Researcher: How does a small protein hold on to an exposed strand edge, where backbone groups need hydrogen-bond partners and the greasy side chains alongside need cover? That is the problem at this site on a bacterial universal stress protein.

The target sequence is MEYKHIICPIDGSEISDVALKHAAYLSKASGAQLTVLHVVEKWYRAAGMVTNSEEWSTIHEDWLSKGRELLETTANRLRDEGLHNIETVLREGDASHEIVAISVEHRADLIVMATHRYSPMGKLFMGSVIDRVTKKSPCPILWVF

The starting minibinder is MLLEKLKKLAEKYNIKYEQEGDVAALFLDEDGNVIVEIQKKPLQISIPAPEEDPEEIIEEAIKIFLDYNQ

Predicted structure:
Amino acid sequence: MEYKHIICPIDGSEISDVALKHAAYLSKASGAQLTVLHVVEKWYRAAGMVTNSEEWSTIHEDWLSKGRELLETTANRLRDEGLHNIETVLREGDASHEIVAISVEHRADLIVMATHRYSPMGKLFMGSVIDRVTKKSPCPILWVF
Amino acid sequence: MLLEKLKKLAEKYNIKYEQEGDVAALFLDEDGNVIVEIQKKPLQISIPAPEEDPEEIIEEAIKIFLDYNQ
């Protein structure tokens, strides 16, 4: 078995960190490159009523700075643990869209993601980021729940 | 083949195995909790968040899953 590219989205939550531990384990075992992805959702999606562009720009840049710090801290930790075939990617936009886009761009063999919404043999993923990633993913998905 | 290999893996570890047609399989612990679920359409595997390194049966299930995709 030869995997070249694994994508793992993170958001700083405990469950995304557990998913990342699995992704790192698989990357070490297979030699695949691990891409650690963070998506900053654009403020204007949630704030269609924003009327102050200066305040929005400041808040947006703060979120970008925090996302870069999250990725840097995460990458340093993984390298300290001996994983060197890693890359960090920061994206802006809709989370499901950006996860799928990066997976296509990198020709990903596997996406490893966390989920809080698990239901055996059921419709686990309706109407959410999870549902949209599942439907549009170019590759198999490993869910950590 | 995927589900046949998974069924044999469950038998090897004496783990409760449930299957829905030819499209999905579950490994269940003795309390009825899901420890692995695989679905073929779209191809995906779900595992619980472990406190430590993955259990051997989970690692083997992931390998079977990944080999099938190749």

Modeller: All structures and binding effects here are computational predictions, with no experimental measurements behind them. Initially, binder residues 43 to 49, around its fourth strand, pair with the target's backbone at Ile141, Trp143 and Phe145. The binder's second and third strands meet the target loop around Tyr118 to Met121, while its second helix lies against target Tyr3 and Pro140. Replacements are always in the binder.

Researcher: Take Ser46 to Gly in the fourth strand, Pro54 to His in a loop and Glu59 to Asp in the second helix. Is this variant predicted to outperform the starting design?

Modeller: Yes, by a wide margin, and it becomes the current lead. Ser46 rested against target Tyr118 and Phe145, whereas glycine only grazes the target. His54 loses proline's contact with target His22, and Asp59 loses a faint one with Tyr25. Elsewhere, binder Leu66 reaches target Leu26, and binder Asn69 hydrogen-bonds to Tyr3. The contacts don't readily explain so large a gain, and no single replacement can take the credit.

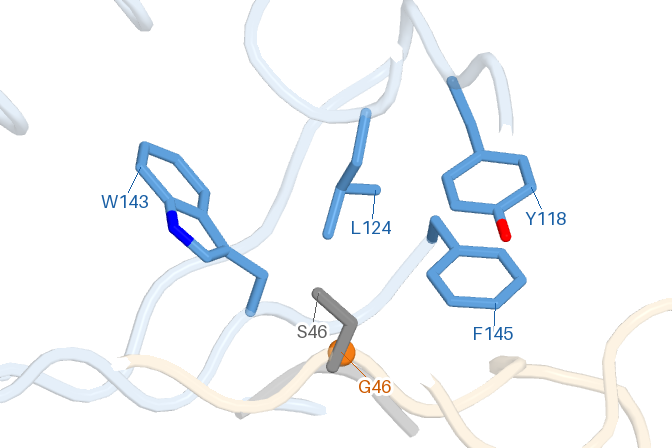
Ser46 to Gly near target Tyr118, Trp143 and Phe145, with the old side chain gray, the new orange and target residues blue. Only one of the repeated predictions is pictured each time, with dashes for its possible hydrogen bonds; some don't hold up in repeat predictions, and the text doesn't count them.

Researcher: Does Ile45 to Glu, in the fourth strand, improve predicted binding?

Modeller: No, it makes it much worse, with no reliable placement on the target. Ile45 lies against target Leu142 while its backbone bonds to Ile141 and Trp143. A charge probably suits that greasy spot poorly.

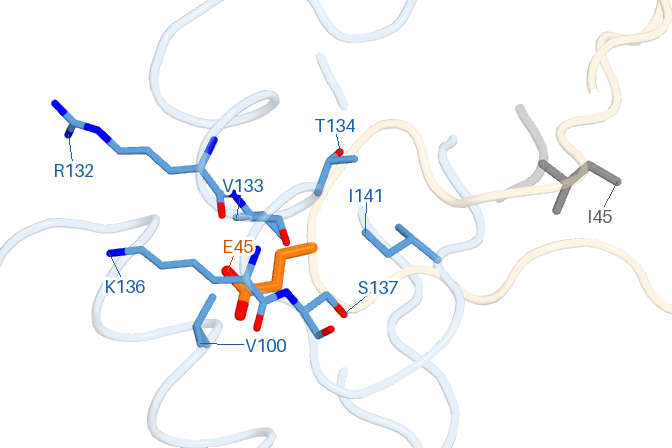
Ile45 to Glu, overlaid on the earlier pose, near target Val133, Thr134 and Ile141.

Researcher: What consequence does Val34 to Ile, in a loop, have for binding?

Modeller: Essentially none is predicted. Valine touches target Tyr118, Pro120 and Phe145; the slightly larger isoleucine keeps Phe145 and trades the others for Lys123.

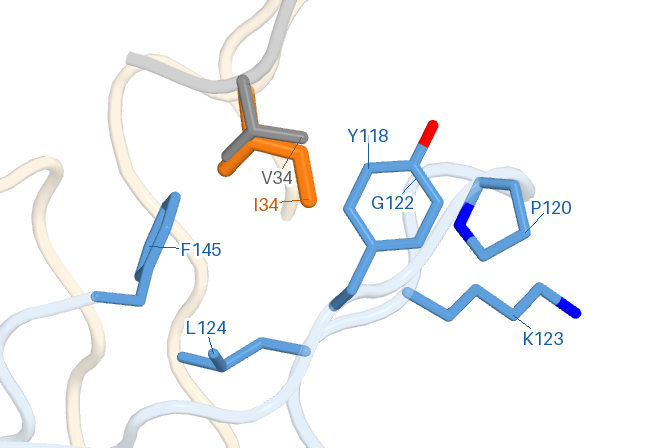
Val34 to Ile near target Tyr118, Pro120, Lys123 and Phe145.

Researcher: Does a variant with Glu37 to Asp in the third strand and Gln44 to Asn in the fourth outperform the current lead?

Modeller: Yes, it is predicted to, and both replacements carry forward. In the current lead, Glu37 hydrogen-bonds to target Tyr118 and touches Leu124. Asp37 keeps that bond, nestles against Tyr118 and Pro120, and bonds to the Met121 backbone. Asn44 stays against target Ile141 and Trp143, but loses glutamine's hydrogen bond to Trp143 and its contact with Phe125. The shorter acid may fit the loop better, though the two effects aren't separated.

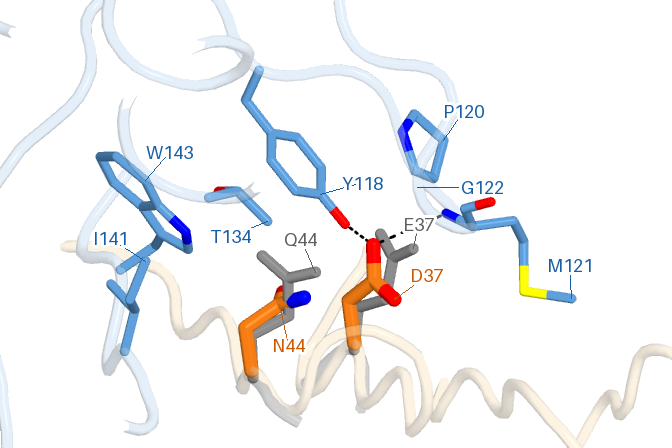
Glu37 to Asp and Gln44 to Asn near target Tyr118, Met121, Ile141 and Trp143.

Researcher: Does Val34 to Ile with Ile64 to Leu, in the second helix, improve binding?

Modeller: No, the prediction is roughly neutral. Ile34 adds target Pro120 to the Tyr118 and Phe145 that valine now touches. Neither residue at 64 engages the target consistently.

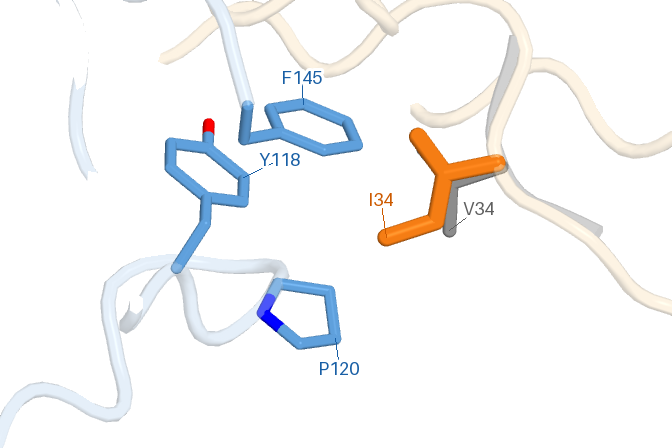
Val34 to Ile near target Tyr118, Pro120 and Phe145.

Researcher: What follows from Asp37 to Leu, together with Gly46 to Phe and Ile47 to Met in the fourth strand?

Modeller: Predicted binding becomes much weaker, and no dependable complex emerges. Leucine cannot make aspartate's side-chain hydrogen bonds, phenylalanine could crowd target Trp143 and Phe145, and methionine replaces an isoleucine seated against His22, Leu142 and Val144. Any of these could be responsible.

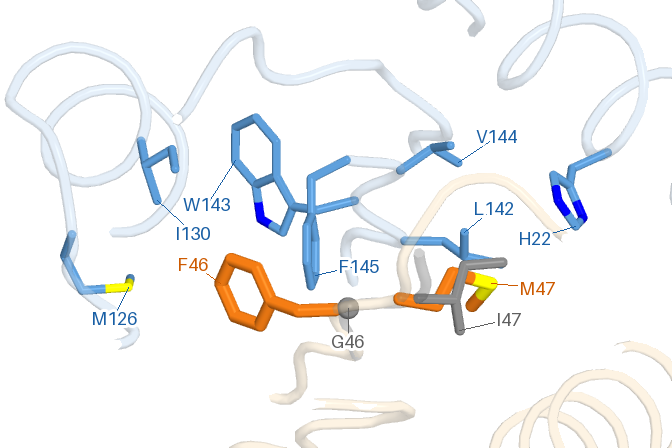
Ile47 to Met and Gly46 to Phe near target His22, Leu142, Trp143 and Phe145.

Researcher: Does Val34 to Ile with Gln39 to Asp, in the third strand, outperform the current lead?

Modeller: No, it is predicted to underperform. Gln39 touches target Met121 and hydrogen-bonds to the Gly122 backbone. Neither Asp39 nor Ile34 keeps a lasting contact, and the binder repositions, with its Pro42 moving from target Thr134 to Ser137 and Cys139.

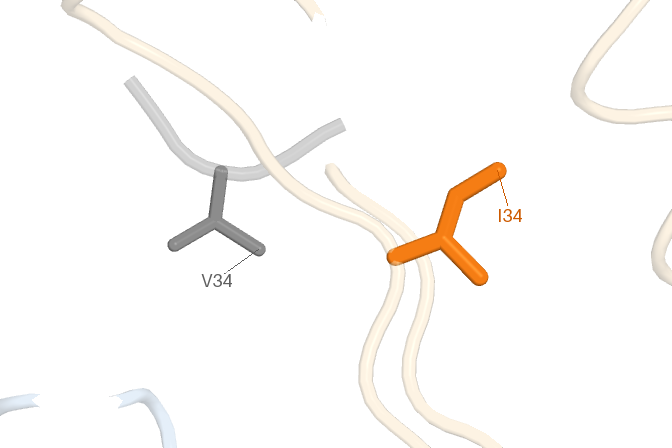
Val34 to Ile, with the old binder overlaid on the new pose and no target residue near enough to draw.

Researcher: Does Val34 to Ile alone improve binding in the current lead?

Modeller: No, it comes out roughly neutral in the predictions. Isoleucine again adds target Pro120 to Tyr118 and Phe145, to no evident benefit. That points toward Asp39 as the cause of the preceding loss.

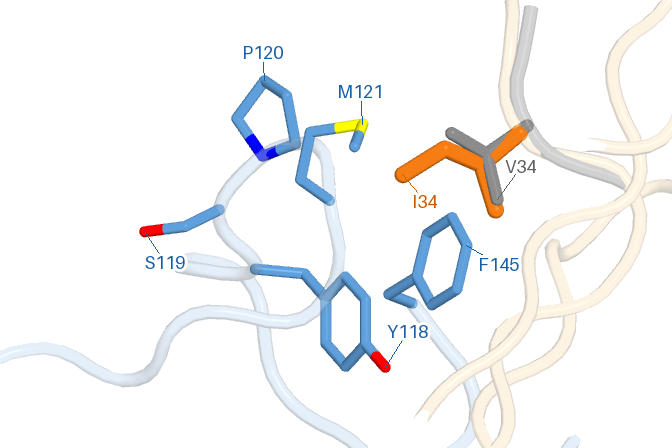
Val34 to Ile beside target Tyr118, Pro120 and Phe145.

Researcher: What consequence do Ala24 to Trp, in the second strand, and Ile47 to Ser have?

Modeller: Binding is expected to weaken sharply, and the binder's position becomes uncertain. Ala24 only brushes target Met121, so there may be little room for tryptophan. Serine removes the hydrocarbon covering target Leu142 and Val144. Either could do the damage.

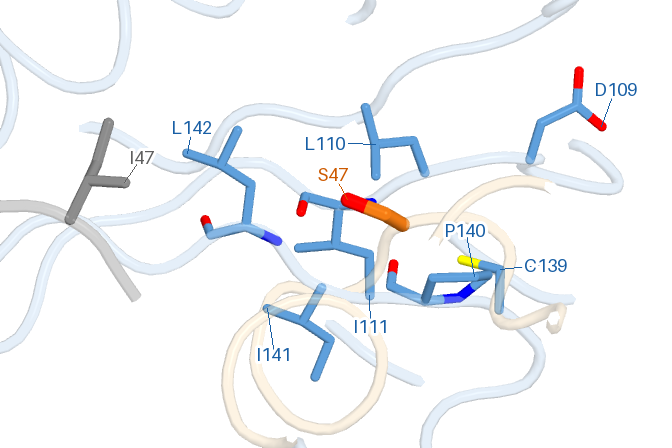
Ile47 to Ser, overlaid on the earlier pose, near target Leu110, Pro140 and Leu142.

Researcher: Does Gln39 to Asp by itself outperform the current lead?

Modeller: No, its predicted binding is far weaker. The contacts with target Met121 and Gly122 disappear, the binder moves, and its Leu43 leaves target Pro140. Aspartate is shorter, charged and lacks glutamine's side-chain hydrogen-bond donor, so it plausibly cannot hold the loop in the same way.

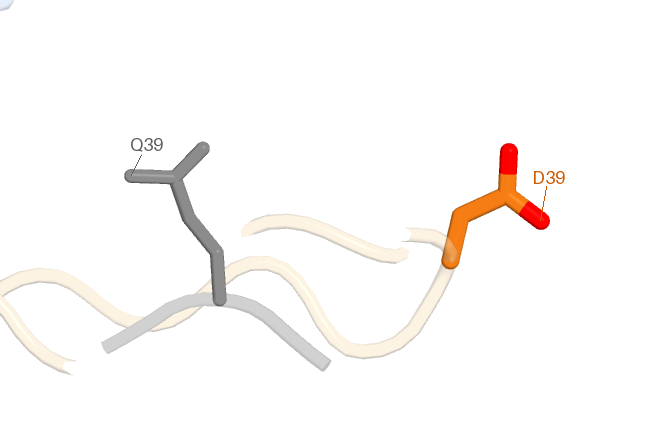
Gln39 to Asp, with the old binder overlaid on the new pose and no target residue near enough to draw.

Researcher: Does Leu26 to Ile, in the binder's second strand, improve binding alongside Val34 to Ile?

Modeller: No, it worsens the prediction. Binder Leu26 lies against target Pro120 and Met121, but isoleucine loses both, and Ile34 retains only Phe145. Since Ile34 alone is neutral, position 26 is the likelier cause, perhaps because isoleucine branches too near the backbone to reach the loop.

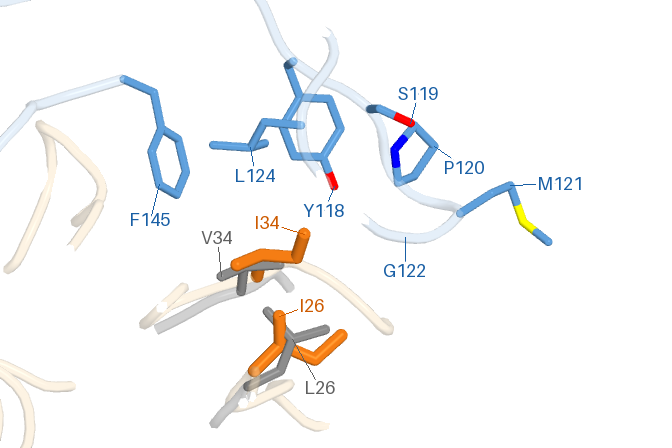
Val34 to Ile and Leu26 to Ile near target Tyr118, Pro120, Met121 and Phe145.

Researcher: What does Ile45 to Leu do to binding?

Modeller: It weakens in the prediction. Leucine keeps the backbone bonds to target Ile141 and Trp143 and the contact with Leu142, yet the binder resettles, losing its contacts with Thr134 through Pro42 and with Pro140 through Leu43. Being greasy seems insufficient here. Isoleucine's branching favors strands and may help set the binder's position.

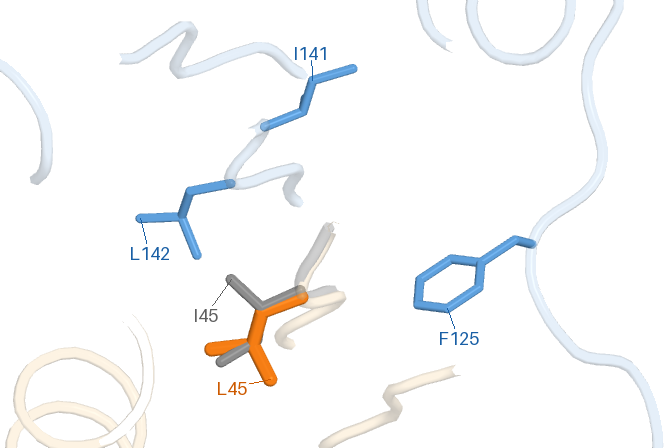
Ile45 to Leu near target Phe125, Ile141 and Leu142.

Researcher: Does Val34 to Thr with Ile47 to Leu outperform the current lead?

Modeller: No, it falls behind in computed binding. Thr34 keeps valine's contacts and adds a hydrogen bond to target Tyr118. Leu47 preserves the backbone pairing and the Leu142 contact but loses His22 and Val144, while binder Ala49 leaves target Val18. The poorer packing is a plausible cause, though neither replacement is isolated.

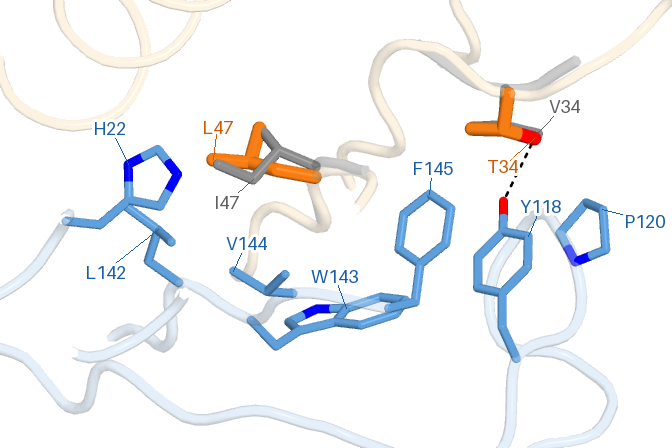
Ile47 to Leu and Val34 to Thr near target His22, Tyr118, Leu142 and Val144.

Researcher: Does combining Leu26 to Ile, Val34 to Ile and Gln39 to Asp improve binding?

Modeller: No, it is predicted to be worse. All three positions lose their hold on the target, including its loop from Tyr118 to Gly122. The binder slides much as in the other Asp39 variants.

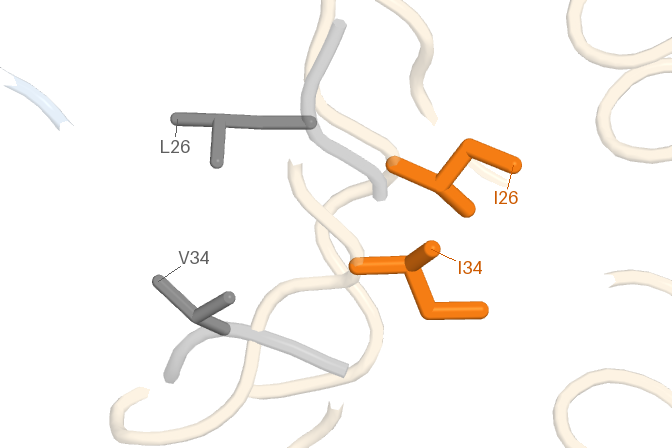
Val34 to Ile and Leu26 to Ile, with the old binder overlaid on the new pose and no target residue near enough to draw.

Researcher: What consequence does Asp37 to Ala have?

Modeller: Modelled binding becomes much weaker. Alanine merely skims target Leu124, giving up the hydrogen bonds to Tyr118 and the Met121 backbone as well as the contact with Pro120. This single replacement suggests that the carboxylate anchors the binder to the loop.

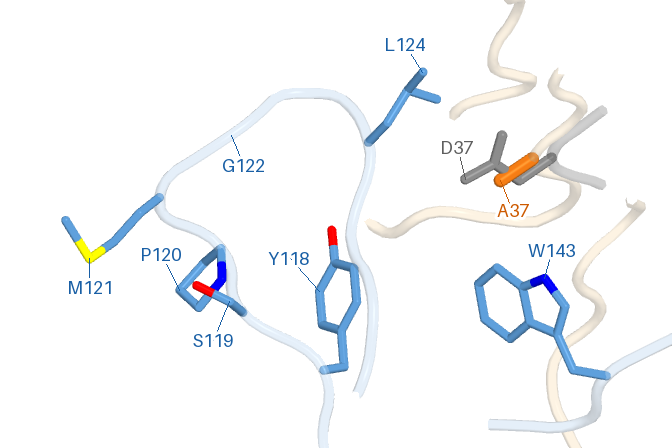
Asp37 to Ala near target Tyr118, Pro120, Met121 and Leu124.

Researcher: Does Asp37 to Ala outperform the current lead when joined by Pro42 to Ala, in a loop, and Ile47 to Leu?

Modeller: No, it is predicted to do far worse, without a trustworthy binding arrangement. Losing Asp37 could suffice. Any further cost from replacing the proline against target Thr134, or from reshaping residue 47, can't be distinguished.

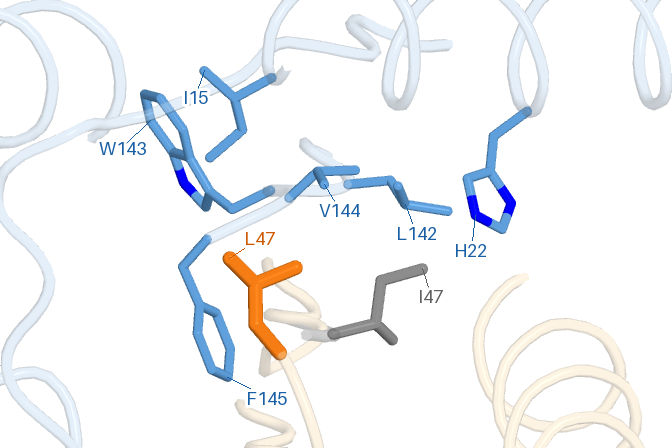
Ile47 to Leu, overlaid on the earlier pose, near target His22, Leu142 and Val144.

Researcher: Do Asp37 to Val, Leu43 to Glu and Ile45 to Tyr improve binding?

Modeller: No, predicted binding drops steeply, and the binder finds no convincing position. Valine removes the anchoring carboxylate, glutamate puts a charge where the loop residue Leu43 meets target Pro140, and tyrosine brings a large ring beside Leu142. Their individual costs are unknown.

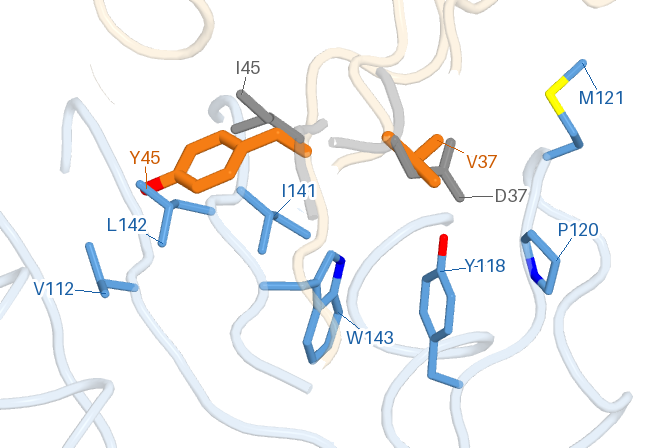
Asp37 to Val and Ile45 to Tyr, overlaid on the earlier pose, near target Tyr118, Met121 and Leu142.

Researcher: What consequence does Asn69 to Ala, in the second helix, have?

Modeller: Predicted binding becomes stronger, making this the current lead. Alanine gives up the hydrogen bond to target Tyr3 but stays against Pro140. Binder Gln70 gains a bond to the target's Glu2 backbone, and binder Val23 meets Met121. Alanine favors helices and suits a nonpolar neighbor, which may outweigh the lost bond.

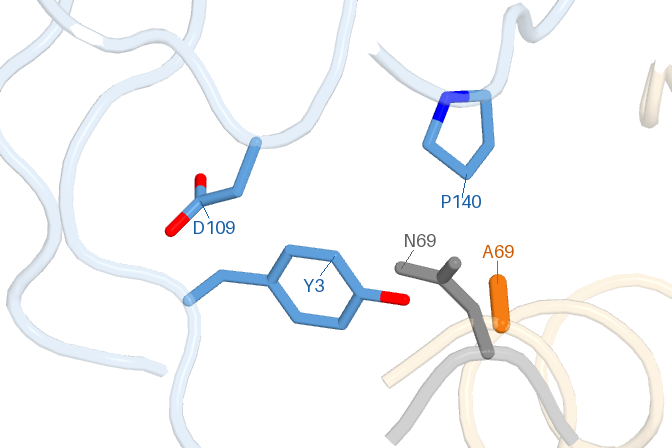
Asn69 to Ala near target Tyr3, Asp109 and Pro140.

Researcher: Does a variant with Ile45 to Leu, Pro48 to Gly and Phe65 to Val outperform the current lead?

Modeller: No, it is expected to underperform badly, and its placement is unresolved. Leu45 is already unfavorable alone. Glycine removes the fourth-strand proline ring lying against target Phe145, and valine shrinks the second-helix side chain covering Pro140. Both may add to the loss.

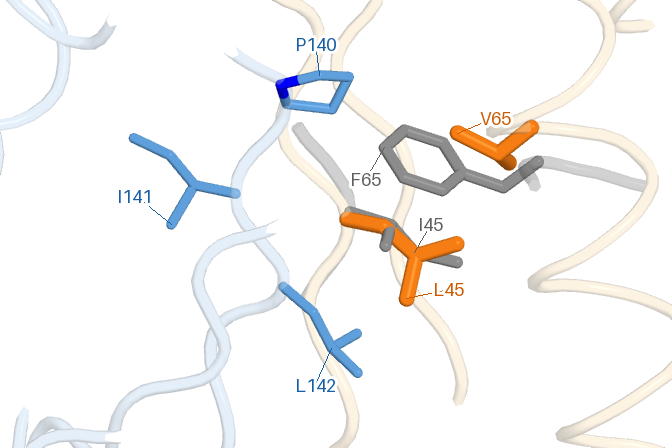
Ile45 to Leu and Phe65 to Val near target Pro140, Ile141 and Leu142.

Researcher: Which design comes out best overall?

Modeller: The one carrying Asp37, Asn44, Gly46, His54, Asp59 and Ala69. It is predicted to bind far better than the start, with a confidently modelled interface.

Its sequence is MLLEKLKKLAEKYNIKYEQEGDVAALFLDEDGNVIVDIQKKPLNIGIPAPEEDHEEIIDEAIKIFLDYAQ

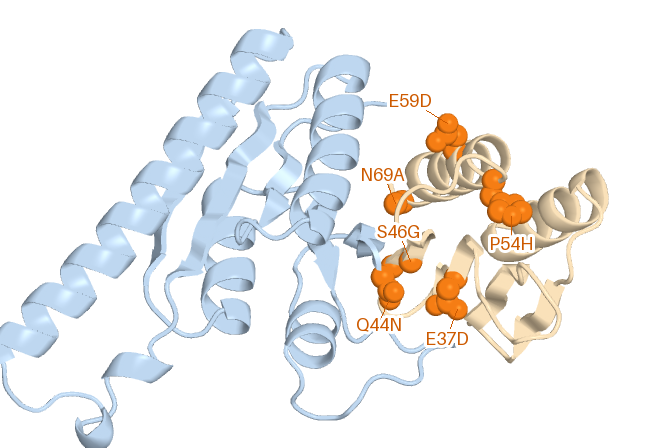
The final complex, with the target pale blue, the binder pale orange and side chains that differ from the start as orange spheres.

Researcher: So what does this target want from a binder?

Modeller: The predictions favor a strand paired with target Ile141, Trp143 and Phe145, with isoleucine at binder position 45, where both glutamate and leucine fare worse. Isoleucine also looks suitable at 47, covering target His22, Leu142 and Val144, though it is only ever replaced in combination.

At the target's Tyr118 loop, they favor a short acid at binder position 37. Gln39 and probably Leu26 are worth keeping too, although neither shows among the final design's contacts. Position 34 accepts valine or isoleucine. Around target Pro140, the best design uses nonpolar Leu43, Phe65 and Ala69, with alanine preferred to asparagine, while binder Leu66 covers target Tyr3 and Leu110.

Avoid removing the carboxylate at 37, putting an acid at 39 or 45, or assuming that leucine and isoleucine are interchangeable.